# A minibinder on the helical surface of TetR

The starting design is a 64-residue minibinder with three helices, which lies against the regulatory protein TetR from Gracilinema caldarium. All structures and binding effects described here are computed, and none has been measured.

Target sequence: MLVLPIMGILERRIRERQRRVEEILEGAKRIFSTKGFTNTTMNDIADSSELSRRTVYLYFNSKEQVSLAITAAALKELSQIFGRIAKEEGTAFERLGHIIEAYQDMMAEDQAKFQFFVSFTENARSVPKDCEEFVSCEQSLLTIEHIIANLLQQGLAEGSLQFSEDPKYLAALLTFMVHSLAAASISYKGIFSNFDDTFITSLFTGSLQIIKQYVQPKQRQEP

Starting binder sequence: MSLEDWSLVGILRAVIDDDAEGIKALYRRMLEEYERTGSPVVFGFLVSLYPAYDRVVRRERRRR

A model of the two together, with the target as the first chain:
């Protein structure tokens, strides 16, 4: 008679939970994009996921917590992408450019992910700060900030970047500004006739290029 | 609170929690930095933090 290992049982339960969470998040993404976050209820999320409301509540207490779970997955992916770029060959200036490009590509490819990035602070207000989703968001944000700070430090040391601020301080300033710009861009979408997706993309792209120029060595003559 | 001690996560937690004393202290410190340096990055940060600052200041006025 074979006895299953306790670790095998636990691994199966973890995979089943992860699969169920993924079903809920995919259903939530669909209904959020259809009804908007404000108008979506937990019943709508359950219906979109083809699950009972009771089943959804086993995993999440609110739509804000569901939104944070979507944000956490997106931030983890972004932190992994930025971590790979930070290890590439080339100057810190070149790698910063690739980080900016990767962020722009994510925004263009999946604007739903971008929407959940920019809703983070508002949705987090009603969620316990010790919950798994908030802790995961924090860990990914710490990783991203650390990557940027290290890149800025490397750029100063090798001479491919120039700025007067402490690298950790500047990383905090720049990452907070990028988050806030993204949030403002989404808030104004649809309010003004010239704030369509093309304009928002151009504004955000231009702002990232201004940041890049800020840290570029100033002694170079640019045409 | 030292400017060098601030992190993205620390700023976001202060904003999320409506930490009036933390937000006001950060805003005033950065305003002094802008007045000293004229830095466009510091200006951009002040603009970015202003909604949180305004919210906590207005809340304090309403309680009085």
């Amino acid at each position: 008679m074979l006895v299953l290992p306790i670790m095998g049982i636990l691994e199966r339960r973890i995979r089943e939970r992860q699969r169920r969470v993924e079903e809920i998040l995919e259903g939530a993404k669909r209904i959020f994009s259809t009804k908007g976050f404000t108008n979506t209820t937990m019943n709508d999320i359950a219906d979109s996921s083809e699950l009972s409301r009771r089943t959804v509540y086993l995993y999440f207490n609110s739509k804000e917590q569901v939104s944070l779970a979507i944000t956490a997955a997106a931030l983890k992916e972004l932190s992994q992408i930025f971590g790979r770029i930070a290890k590439e060959e080339g100057t810190a200036f070149e790698r910063l450019g690739h980080i900016i490009e990767a962020y722009q590509d994510m925004m263009a490819e999946d604007q739903a992910k971008f929407q959940f990035f920019v809703s983070f602070t508002e949705n987090a207000r009603s969620v316990p700060k010790d919950c798994e989703e908030f802790v995961s968001c924090e860990q990914s944000l710490l990783t991203i900030e650390h990557i940027i700070a290290n890149l800025l430090q490397q750029g100063l040391a090798e001479g491919s970047l120039q700025f007067s601020e402490d690298p950790k301080y500047l990383a905090a300033l720049l990452t907070f500004m990028v988050h806030s710009l993204a949030a403002a861009s989404i808030s104004y979408k649809g309010i003004f006739s010239n704030f369509d997706d093309t304009f928002i993309t151009s504004l955000f792209t231009g702002s990232l290029q201004i940041i890049k120029q800020y840290v570029q060595p100033k002694q170079r003559q640019e045409p | 609170m030292s400017l060098e001690d601030w992190s993205l996560v620390g700023i976001l937690r202060a904003v999320i929690d409506d930490d009036a004393e933390g937000i006001k202290a950060l805003y005033r410190r950065m305003l002094e930095e802008y007045e000293r340096t004229g830095s466009p990055v510091v200006f951009g940060f002040l603009v970015s933090l202003y909604p949180a600052y305004d919210r906590v200041v207005r809340r304090e006025r309403r309680r009085r």

Binder helix 1 lays L8, V9, I11, L12 and I16 along a largely hydrophobic stretch of the target that includes F120, F134, L141 and F176. Binder helix 3 brings V41, F45, S48 and L49 to the patch around target L173 and F176, while binder L3 and M30 rest on target Y169. Salt bridges join binder R13 to target E138 and binder D18 to target R125.

Every substitution is in the binder, and every residue numbered above 64 belongs to the target. Each variant is made from, and compared with, the best design so far, called the template.

## Helix 1 and its neighbors

When S7→L, L8→D, V9→A and I11→N are modeled together, the complex is greatly destabilized. No reliable binding pose emerges, so only the old contacts can guide us. L8 lies against target L141, E145, T175 and F176, V9 against E138, L141 and L142, and I11 against F176, while S7 is peripheral. The variant probably strips too much hydrophobic surface from helix 1, and aspartate would also put a negative charge beside E145.

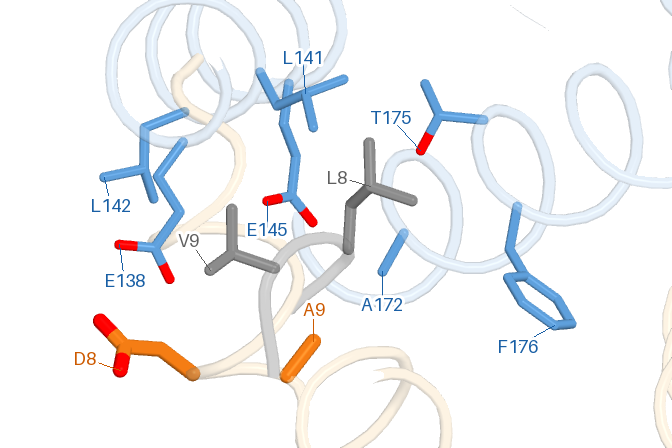
L8→D and V9→A, laid onto the template's pose near target L141, L142, E145 and F176, with old side chains gray, new ones orange and target residues blue. Here and below, any dashes link polar atoms that lie close in one sampled model; the description keeps to bonds found in a majority of the models.

If L8→H, D17→E, E33→D and F45→Y were made, binding would probably be severely compromised. Again the binder finds no convincing pose. D17 and E33 only graze target K129 and Y169, and both keep their charge. The likelier causes are the polar groups introduced at L8 and at F45, which covers target L173 and F176.

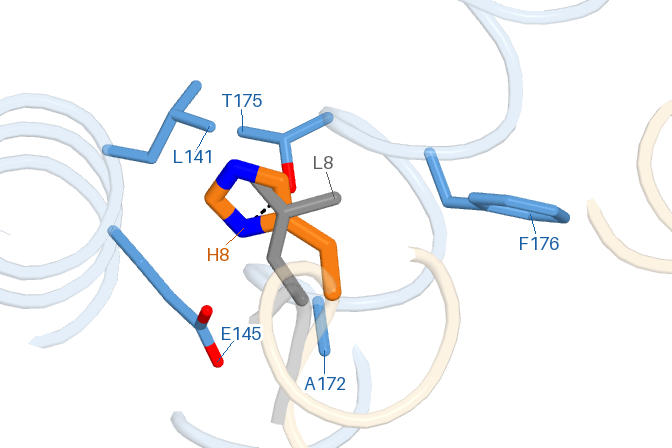
L8→H beside target L141, E145, T175 and F176.

Following I16→Q and F45→Q, the complex shows greatly impaired predicted binding, with no dependable pose. In the template, I16 nestles among target F120, T121, A124, R125, K129 and F134. Glutamine is long enough to stand in at either position, but its amide is costly to bury without hydrogen-bond partners, which may explain the loss.

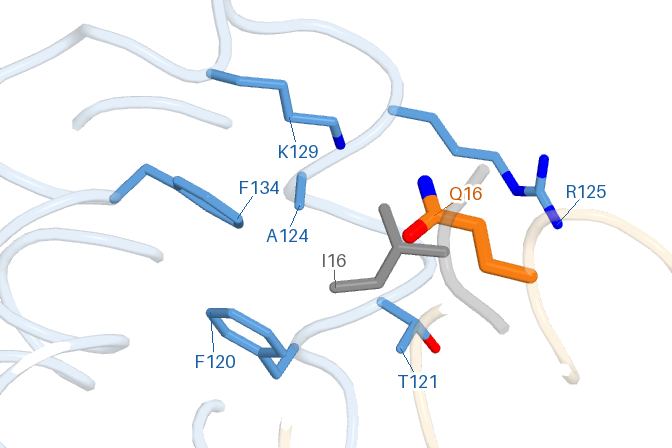
I16→Q among target F120, T121, A124, R125, K129 and F134.

Consider next L8→Y with G44→Y. The pair hurts predicted binding. Y8 keeps the leucine's contacts, adds target A172 and hydrogen-bonds to H179, while Y44 leans on M177, which glycine hardly reaches. However, binder L12 loses target F176. The added bulk may disturb neighboring packing by more than the new contacts repay.

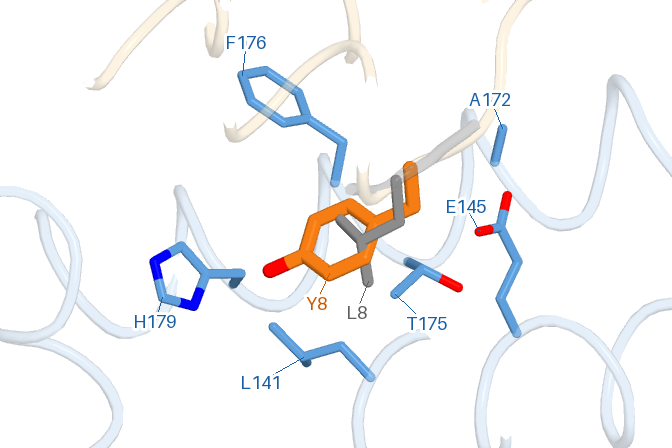
L8→Y with target L141, E145, A172, F176 and H179.

## The surface around target F176

The V15→I, L26→R form of the binder is predicted to grip the target about as tightly as the template. Isoleucine preserves the backbone hydrogen bond to target R125, and its extra carbon brings it against F176. Position 26 makes no lasting target contact as either leucine or arginine. With no clear gain, the starting design remains the template.

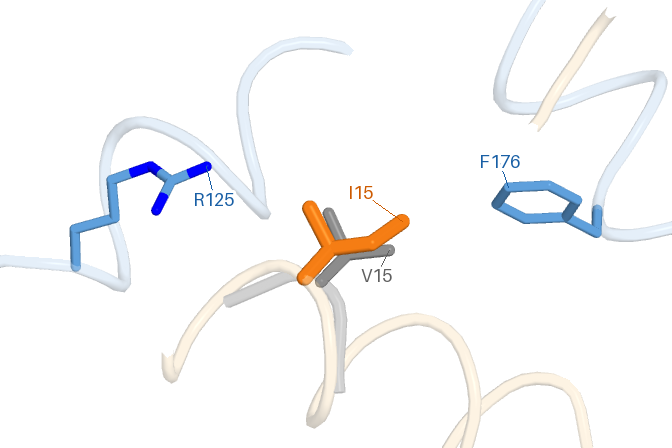
V15→I near target R125 and F176.

When S7→N, I11→L, G44→M and S48→L are modeled, the complex is strongly destabilized. N7 stays peripheral, L11 still meets target F176, and M44 packs against M177. L48 leaves F176 for M177 and S180. Elsewhere, binder W6 gains target A172 and binder S39 hydrogen-bonds to E165, but V9 loses L141 and L49 loses F176. Larger side chains at 44 and 48 may prop helix 3 away from its original seat.

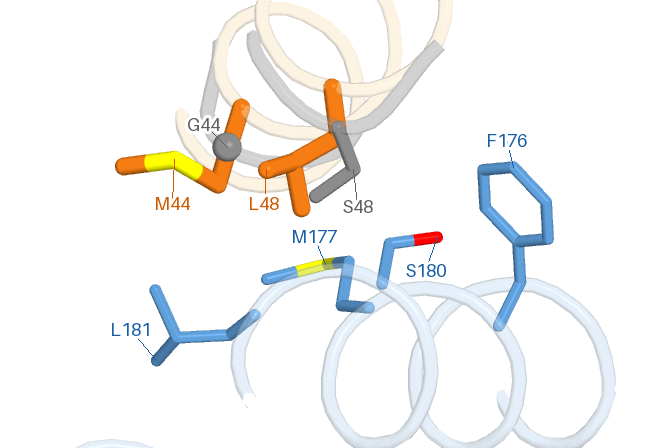
S48→L and G44→M facing target F176, M177, S180 and L181.

If L3→D and L49→T were made, binding would probably be badly weakened. The model yields no trustworthy pose. L3 normally rests on target Y169 and L49 on F176, and neither aspartate nor the short, polar threonine is likely to cover an aromatic ring as well. Either change could be responsible.

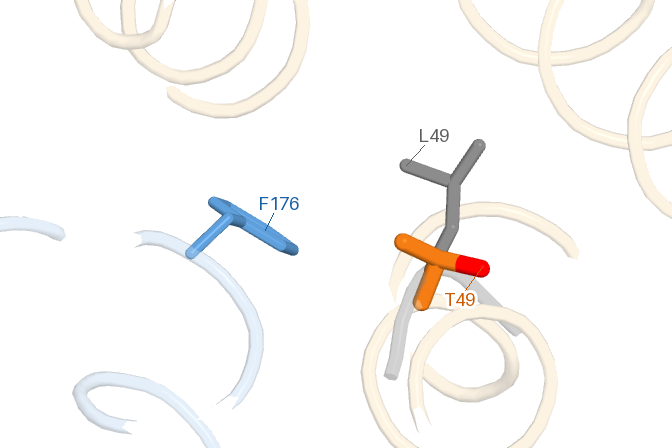
L49→T next to target F176.

Following L8→W and L12→F, the complex shows impaired predicted binding. W8 retains the leucine's partners, adds target I144 and A172, and hydrogen-bonds to the backbone of L141. F12 keeps F176 and exchanges F120 for T121, L141 and H179. These richer contacts do not explain the decline, though two large rings one helical turn apart may crowd each other.

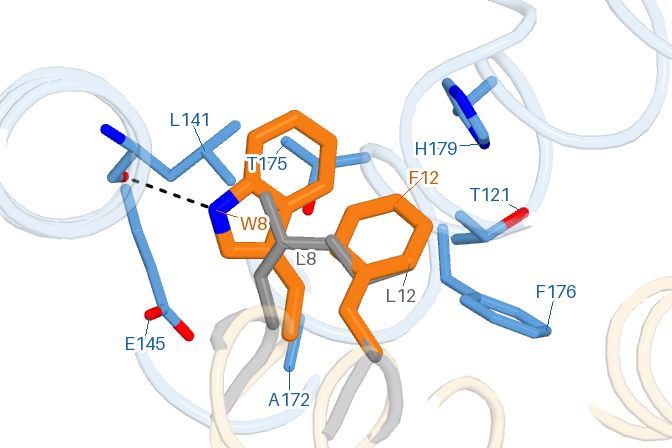
L8→W and L12→F against target T121, L141, E145, F176 and H179.

Now take S39→W with S48→W. Together they hurt predicted binding severely. W39 settles on target Y214, which serine only brushes, and W48 extends from F176 to H179 and S180, with a hydrogen bond to H179. Although binder V41 picks up M177, both P40 and V41 lose Y214, and L49 loses F176. The tryptophans appear to make their contacts at the expense of the rest of helix 3.

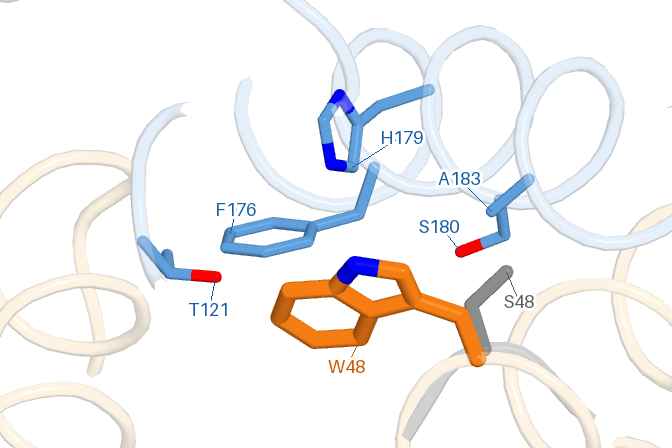
S48→W near target F176, H179 and S180, with the old binder laid onto the new pose.

## Helix 3 and the N-terminal loop

The W6→V, F45→V form of the binder is predicted to grip the target more tightly. Where W6 only skims target A172, V6 packs against Y169, and V45 keeps the phenylalanine's contacts with L173 and F176. Binder E33 gains a hydrogen bond to Y169, V47 reaches L181 and S48 reaches S180, although L12 loses F120 and M30 loosens from L173. Smaller side chains may let the binder settle closer, but neither substitution can be credited alone. This variant becomes the template, carrying V6 and V45 forward.

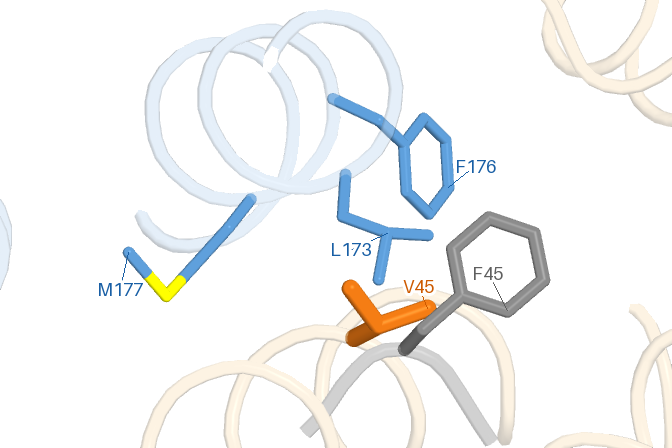
F45→V against target L173, F176 and M177.

When L3→R, E4→S, I11→M and S48→L are modeled, the complex is destabilized. R3 lets go of target Y169, and position 4 stays out of contact. M11 spreads from F176 to A172 and L173, while L48 again trades F176 for M177. Binder V41 gains L170, but the D18–R125 salt bridge, the E33–Y169 hydrogen bond and the V47–L181 contact disappear. The result fits the idea that position 48 has little spare room.

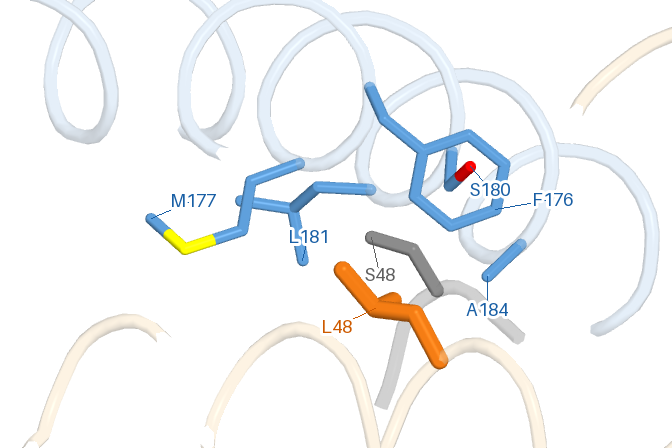
S48→L beside target F176, M177, S180, L181 and A184.

If M30→L, V45→S, P51→E and R55→K were made, binding would probably be compromised. L30 firms up the contact with target L173, but S45 keeps only L173 and loses F176. E51 gives up the proline's contact with A184, and K55 no longer sits near the like charge of R125. Despite some gains elsewhere, binder V6 loses Y169, L8 loses its packing on E145, and I16 loses its backbone hydrogen bond to R125. Serine may be too small and polar for position 45.

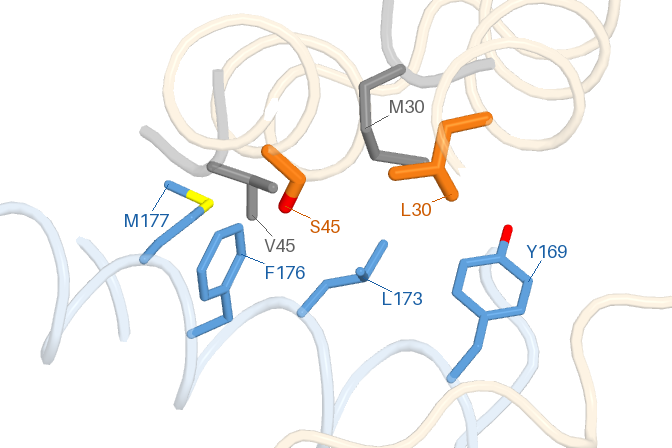
V45→S and M30→L near target Y169, L173 and F176.

Following L3→R, V15→I, R29→F and E60→L, the complex shows improved predicted binding. This time R3 stays on target Y169. I15 keeps the backbone hydrogen bond to R125 and adds packing on T121 and F176. F29 just brushes Y169, and position 60 remains out of contact. Binder M30 regains L173, while I16 stops packing on R125, V47 on L181 and P51 on A184. Both R3 and I15 have appeared earlier without a gain, so the benefit may depend on the combination or on the changed template. All four substitutions pass into the new template.

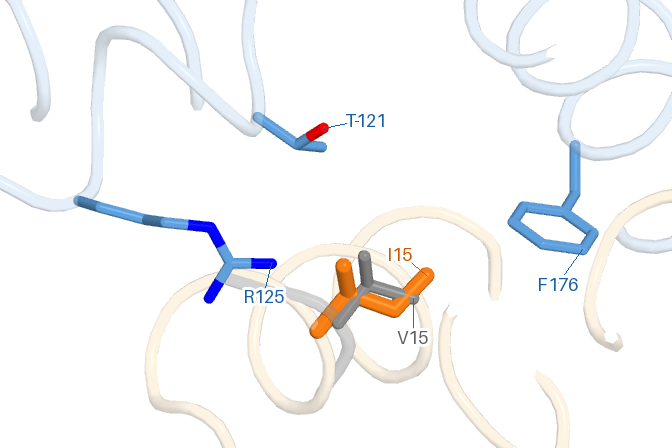
V15→I with target T121, R125 and F176.

## The side chains flanking target F176

Let's turn to M1→V, L12→R, V42→A and L60→M. This set sharply reduces predicted binding. Positions 1 and 60 make no steady target contact, and A42 loses the valine's faint touch on Y169 and L173. R12 gives up the leucine's packing on F176 and H179, instead meeting F120 and hydrogen-bonding to T121 and H179. Binder I16 and F29 gain packing on R125 and Y169, respectively, but these gains probably cannot offset a charge placed in a hydrophobic site.

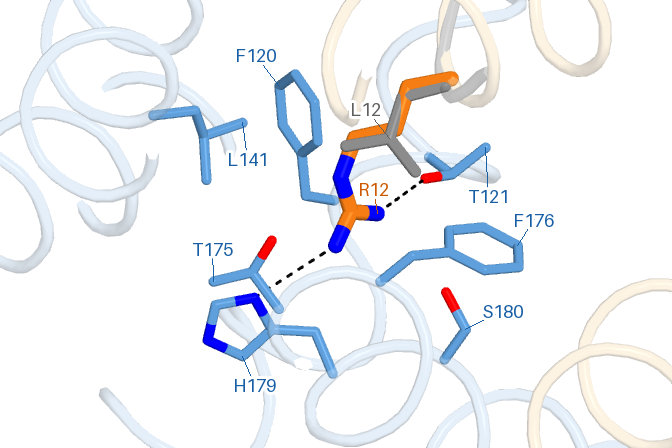
L12→R among target F120, T121, L141, F176 and H179.

The D18→Y, F29→Y, V45→I, R55→L form of the binder is predicted to grip the target far less tightly. Y18 and Y29 pack against target R125 and Y169, which their predecessors only graze, and L55 removes the positive charge near R125. I45 keeps L173 but shifts from F176 to M177. Binder M30 gains Y169, yet L8 loses its packing on E145 and E33 loses its hydrogen bond. Even one extra carbon at 45 may alter the fit, although the other substitutions could share the cost.

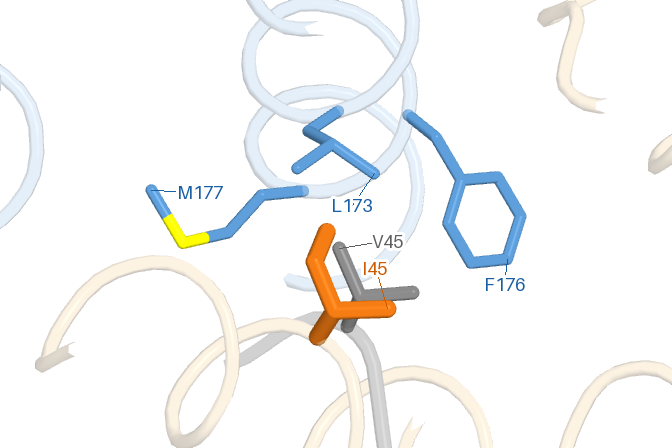
V45→I facing target L173, F176 and M177.

When L12→N and V45→L are modeled, the complex is markedly destabilized. N12 leaves target F176 and H179 for F120 and T121, while L45 keeps both L173 and F176. The L8–E145 and M30–L173 packing and the E33–Y169 hydrogen bond are lost. As with arginine, a polar side chain at 12 abandons F176, a plausible cause, though the longer leucine at 45 may contribute.

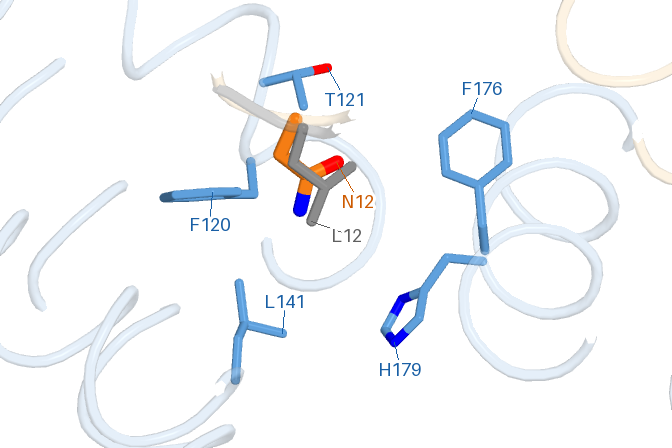
L12→N near target F120, T121, L141, F176 and H179.

## The whole interface

The best design overall carries L3→R, W6→V, V15→I, R29→F, F45→V and E60→L. It is predicted to bind far better than the starting design, and its interface is modeled with confidence.

Final binder sequence: MSREDVSLVGILRAIIDDDAEGIKALYRFMLEEYERTGSPVVFGVLVSLYPAYDRVVRRLRRRR

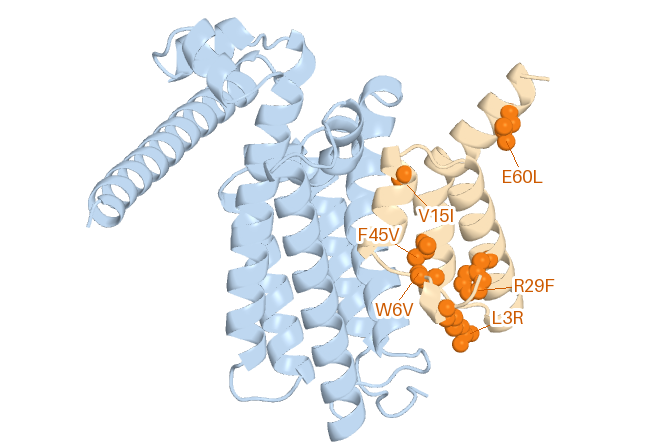
The final complex, with the target pale blue, the binder pale orange and the side chains that differ from the start as orange spheres.

The predictions favor a binder that surrounds target F176 with modestly sized, mostly aliphatic side chains: L8, I11, L12, I15, V45 and L49, with a small serine at 48. Binder V9 and I16 extend this surface toward target L141 and F134, and R13 adds a salt bridge to E138. Binder P40 and V41 hold target Y214, with V41 and M30 also covering L173. Target Y169 takes packing from binder R3 and V6 and a hydrogen bond from E33.

Because the substitutions come in groups, preferences at single positions remain inferences. The models favor leucine at 8 and 12, where polar, charged and aromatic replacements all accompany weaker predicted binding, and valine at 45, the only replacement there that appears in an improved variant. They argue against polar side chains at 16 and 49 and against bulk at 44 and 48. Above all, they disfavor new contacts that come at the cost of the packing around target F176.